# Minibinder variants against ribosomal RNA large subunit methyltransferase H

The target is ribosomal RNA large subunit methyltransferase H from Gammaproteobacteria.

Target sequence: MRIQLLAIGDRMPRWVADGFDTYSRRLRGKIRLQLVEVPAPRRGKNADIARLVRNEGQRLLAKVEVGAYRIALDEGGRVLTTQMMASRFSTWCEDGSNVAFFVGGADGLSNEAIASVNEIWSLSSLTLAHSLARIVFAEQVYRAYSLMEGLPYHRGERRSLEQ

Starting binder: QPVYELDPSSPEALAELRERMGEEGIAAFLAWARENGGEGERADAVRFLNEHPEYRAKFKSADEQYFFMNVLIALLRSQ

In silico complex, binder last:
């Protein structure tokens, strides 16, 4: 199964790329995670924001893998537990599905991009900075993957009580 | 004058939704939301439309689909 994170904005600090890669490169075998950055033109003093957002959306949609199941990451989306995410990933692996997640820039996702998705998910009930959301997403994908594979990551926390 | 230029919370927007989905379609959405919703207004509206292609097919463009999604959200808020 291939997961794309299609993200508006390509001028992120190196620590954002490093943070994303920290988790994405730990995925092996069943799941691959790719960051696909979509250029966001600089907003000039008199920028037509609606047009820029529309154009970014068209570029984003052009980069979506054909036949991919589409999910927008948005504060108004469904909140999932790690167990629920792992269950969804397992189903997609069994079906041979690829999945594309959309994350907007400072001005959000275009109407066309939002209208195209199959679901809307929320990473947190808290508002996350767009650059941080990329890292959090990669970490949550790895956490769900670790649960699917029985790796100690999700269950690797030290217990305060021993039997 | 495109329908999607209306305020999604206006009586005019609800009238447009009723034209497209019918009274039975609106009732079906509200009943569905009571039984299956509660996961966020946007998440619920998107899930309903994806599970009910017969209603989604009444919206002719991406702008119309986005607009009527927001009318459904406004309808939920008014309940």

All structures and effects on binding described here are computed, and none has been measured.

1. Y66I replaces a tyrosine on binder helix 5 that rests against target N111 and I114. The variant comes out behind the starting design in the prediction, so the start remains the incumbent. No reliable binding pose emerges, perhaps because the smaller side chain covers too little of this target helix as the binder currently sits.

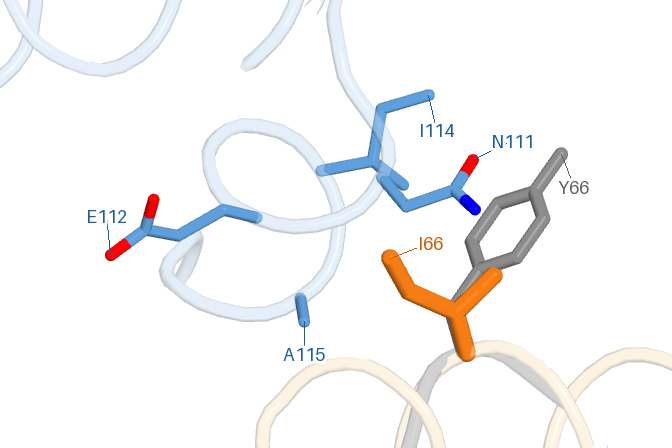
Y66I overlaid on the incumbent's pose near target N111, I114 and A115, with the old side chain gray, the new orange and target residues blue. Here and below, any dashes link polar atoms that lie close in one sampled model; only those that persist from model to model count as bonds in the text.

2. Y66I is paired with R47E, which reverses a positive charge on binder helix 3 next to target R78. The calculation disfavors the pair and cannot place it with confidence. Any relief of charge repulsion is apparently insufficient in this combination.

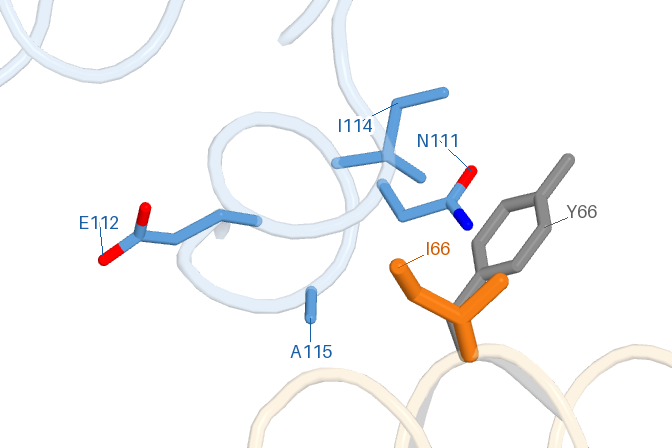
Y66I overlaid on the incumbent's pose beside target N111, E112, I114 and A115.

3. N50I and M69L alter a helix 3 contact with target N118 and a helix 5 contact with target I114, respectively. The modelled interface deteriorates, leaving the pose uncertain. Losing either the polar amide or methionine's flexible reach could be responsible.

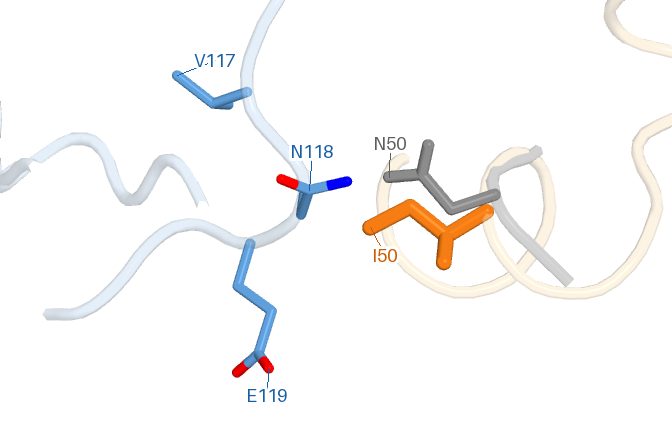
N50I overlaid on the incumbent's pose near target V117, N118 and E119.

4. E39Y changes a binder loop glutamate that forms a salt bridge with target R78. This is predicted to destabilize the complex. The tyrosine's contacts are unresolved, but R78 has probably lost an acidic partner while binder R47 remains nearby.

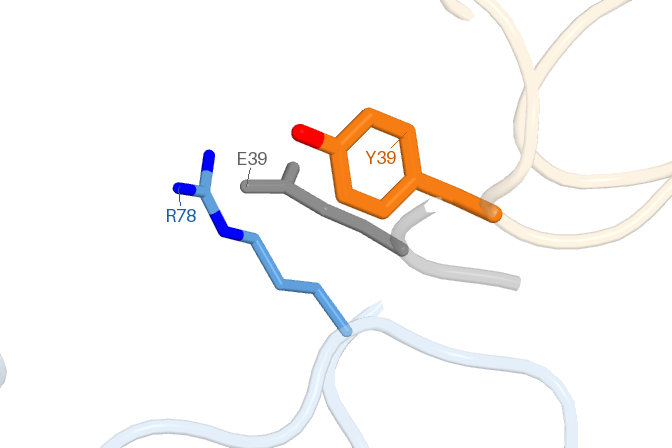
E39Y beside target R78.

5. W32Y shrinks an aromatic residue on helix 2 that has no consistent contact with the target. The variant is inferior by the score and has no dependable pose. The contacts do not explain why.

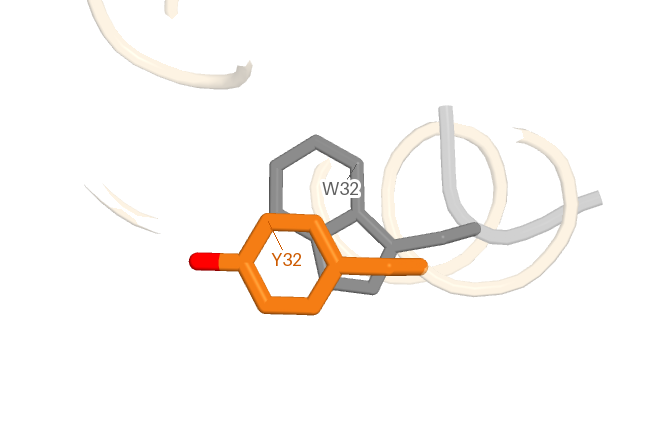
W32Y, with no target residue near enough to draw.

6. E39Y returns with N50Q, which lengthens the amide side chain lying against target N118. Together they come out behind in the prediction, with no settled placement. Removal of the salt bridge to target R78 may be enough to explain this, so the glutamine's own effect is unknown.

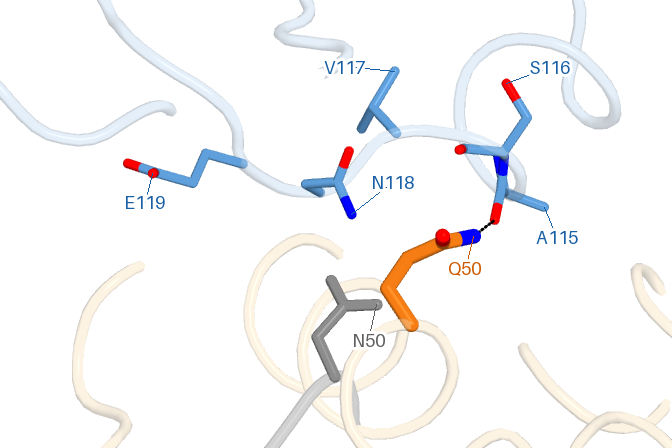
N50Q alongside target residues A115 through E119.

7. Y66T puts a small polar residue in place of the ring touching target N111 and I114. The calculation disfavors it. No trustworthy contacts are available, though threonine plausibly offers I114 too little nonpolar surface.

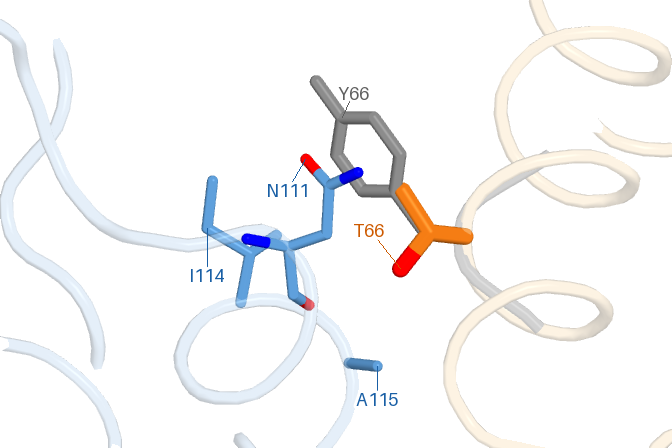
Y66T overlaid on the incumbent's pose near target N111, I114 and A115.

8. A43T and V46E both fall on helix 3, where the alanine meets target G77 and R78 and the valine meets target E119 and I120. The pair is predicted to destabilize the complex, and its pose is unclear. A carboxylate beside acidic E119 and hydrophobic I120 is a likely liability, although the branched threonine might also crowd the target loop.

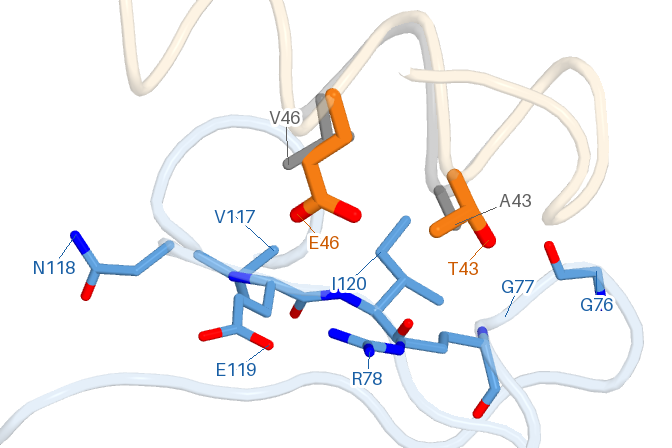
A43T and V46E overlaid on the incumbent's pose near target G77, R78, E119 and I120.

9. A62L enlarges the helix 5 alanine against target E112, while Y66Q replaces the ring against target N111 and I114. The modelled interface deteriorates, and no binding arrangement is well supported. Crowding at position 62 or reduced hydrophobic contact at 66 could account for it.

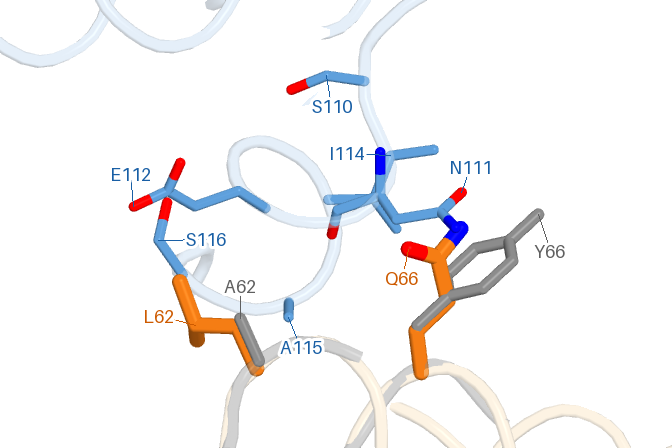
A62L and Y66Q overlaid on the incumbent's pose near target N111, E112, I114 and A115.

10. V46Y puts a ring where valine touches target E119 and I120, and I73L changes a helix 5 residue with no persistent target contact. This variant is inferior by the score. Its placement is uncertain; tyrosine may be too bulky against the target strand, but the two mutations are not separated.

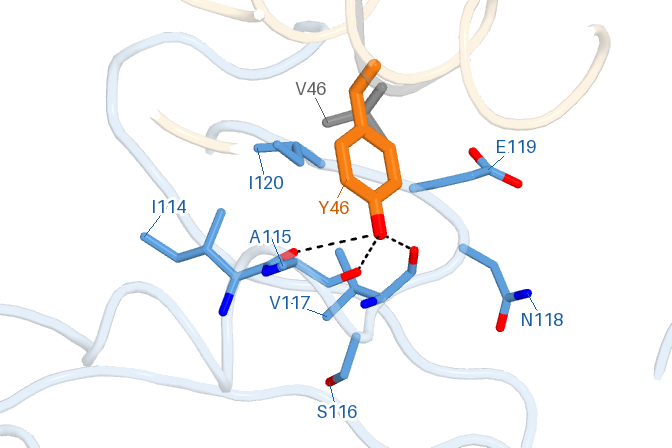
V46Y facing target residues I114 through I120.

11. R56M replaces the helix 4 arginine that hydrogen-bonds to the backbone of target A115. The prediction puts it behind the incumbent, without a clear pose. A plausible cause is that methionine's side chain cannot donate the hydrogen bond this incumbent uses.

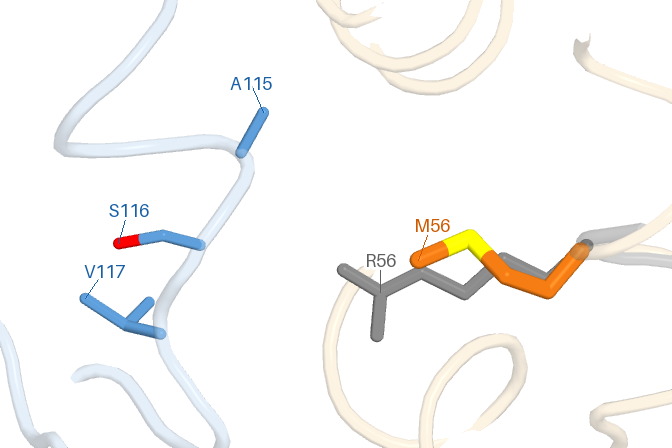
R56M overlaid on the incumbent's pose beside target A115, S116 and V117.

12. R42K alters the helix 3 arginine that pairs with target D74 and lies against G76, while Y66L changes the contact with target N111 and I114. The combination is disfavored by the calculation, and its contacts cannot be assigned. Lysine keeps the charge but may miss arginine's hydrogen-bonding geometry, and the leucine could also contribute.

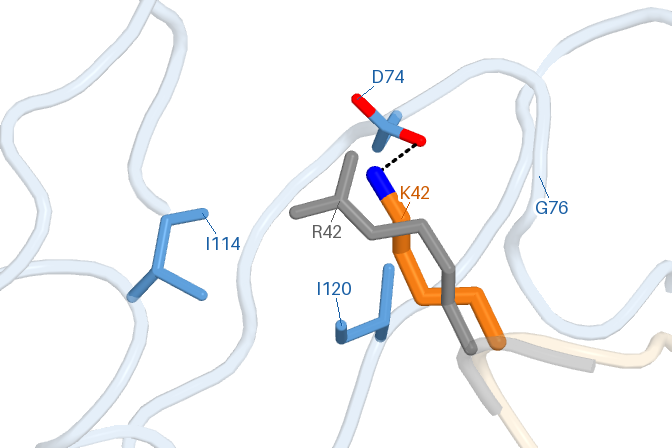
R42K among target D74, G76, I114 and I120.

13. R47E reverses the charge next to target R78, and R56K shortens the basic side chain bonded to the backbone of target A115. The modelled interface improves greatly, and this variant becomes the incumbent. Binder E47 forms a salt bridge with R78 despite lying near target E119, and K56 keeps the A115 bond. R78 also pairs with binder D44 and loses binder E39. Binder A43 gains a backbone hydrogen bond with target G76, binder D63 bonds to target N111, and binder V46 loses contact with E119. Turning repulsion into attraction probably helps seat helix 3, although neither mutation is tested alone and R47E was not enough in trial 2.

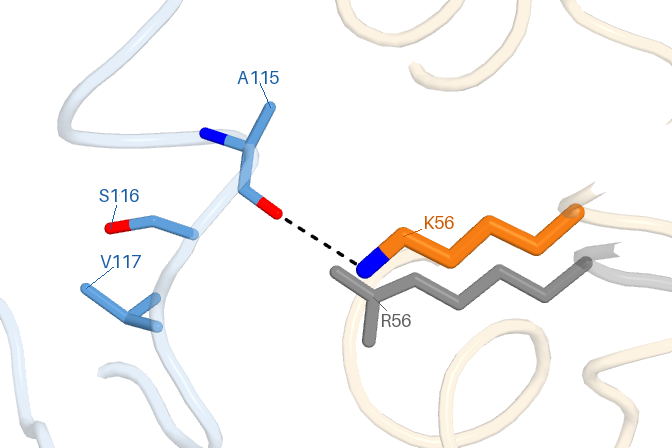
R56K beside target A115, S116 and V117.

14. W32Y replaces a tryptophan that now just grazes target R78. It comes with A43N, where the alanine lies against target G77 and R78 and shares a backbone hydrogen bond with G76. The pair is predicted to stabilize the complex, and both mutations are carried forward. Y32 has no lasting target contact, whereas N43 keeps the alanine's contacts, touches target I120 and hydrogen-bonds to its backbone. Binder E41 and R42 gain bonds to the target backbone at G76 and E75, respectively, and V46 meets target V117. In exchange, R42 leaves I120, and binder N50 and K56 lose their bonds to target N118 and A115. An amide linking the target's loop and strand seems the likelier contributor, though its effect is not isolated.

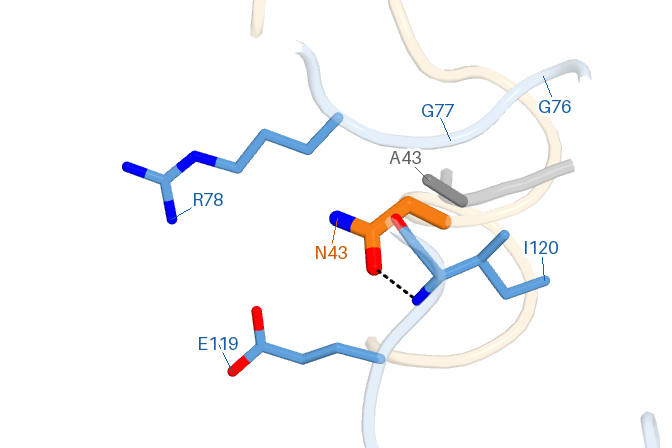
A43N with target G76, G77, R78, E119 and I120.

15. R42Y and N43L replace neighbors that both hold the target loop at G76. The arginine also bonds to target D74 and E75, and the asparagine to target I120. The variant falls far behind the incumbent in the prediction and has no convincing pose. Removing both the positive charge and the amide probably strips away central polar contacts, and the added bulk may fit poorly.

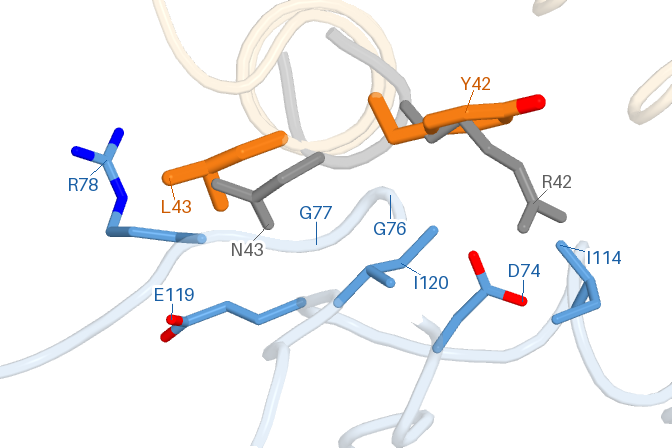
R42Y and N43L near target D74, G76, G77, R78 and I120.

16. Y66I is applied to the current incumbent, whose tyrosine still rests on target N111 and I114. The calculation favors it, and the mutation is kept. I66 retains both contacts and adds target A115, while binder R42 regains target I120 and binder A62 reaches N111. The compact hydrophobic side chain may let helix 5 settle closer once helix 3 is better anchored. That would explain why the same mutation was disfavored in trial 1.

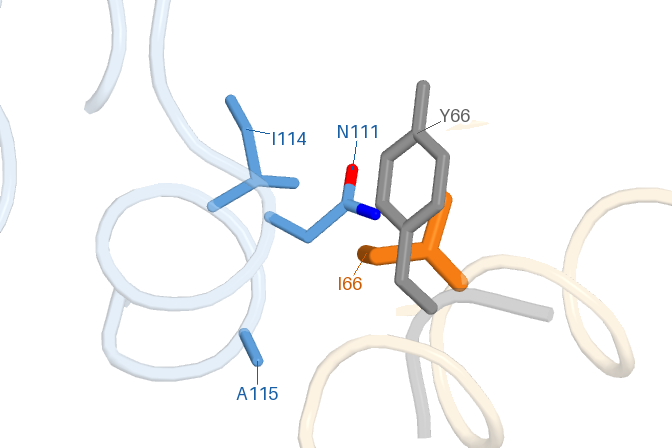
Y66I against target N111, I114 and A115.

The best design overall is that of trial 16, carrying W32Y, A43N, R47E, R56K and Y66I. It comes out far ahead of the start in the prediction, with a confidently modelled interface.

Final binder: QPVYELDPSSPEALAELRERMGEEGIAAFLAYARENGGEGERNDAVEFLNEHPEYKAKFKSADEQIFFMNVLIALLRSQ

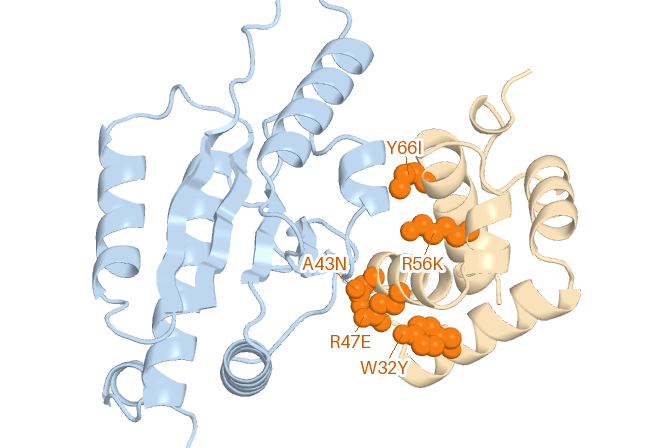
The whole final complex, with the target pale blue, the binder pale orange and side chains that differ from the start as orange spheres.

The predictions favor a binder whose helix 3 makes polar contacts along the target's D74 to R78 loop and the adjoining strand. That means arginine at binder position 42 for D74 and the E75 backbone, asparagine at 43 for the I120 backbone, and an acid at 47 for R78. The binder backbone at 41 to 43 hydrogen-bonds with target G76. A small hydrophobic residue at 46 covers target V117 and I120, and asparagine at 50 bonds to the V117 backbone.

On helix 5, the favored arrangement has alanine at 62 against target N111 and E112, aspartate at 63 bonded to N111, and glutamine at 65 against A115. Position 66 suits a side chain with ample nonpolar surface for target I114, with isoleucine preferred to tyrosine only in the design carrying the other four mutations.

The predictions argue against facing target R78 with a positive charge or leaving it without an acidic partner. They also discourage replacing the polar pair at 42 and 43 with bulky, largely nonpolar residues, putting an acid or a ring at 46, and using a small polar residue at 66. Several of these cautions rest on paired mutations, and most come from the starting design, so a mutation disfavored there may fare differently in a better-anchored binder.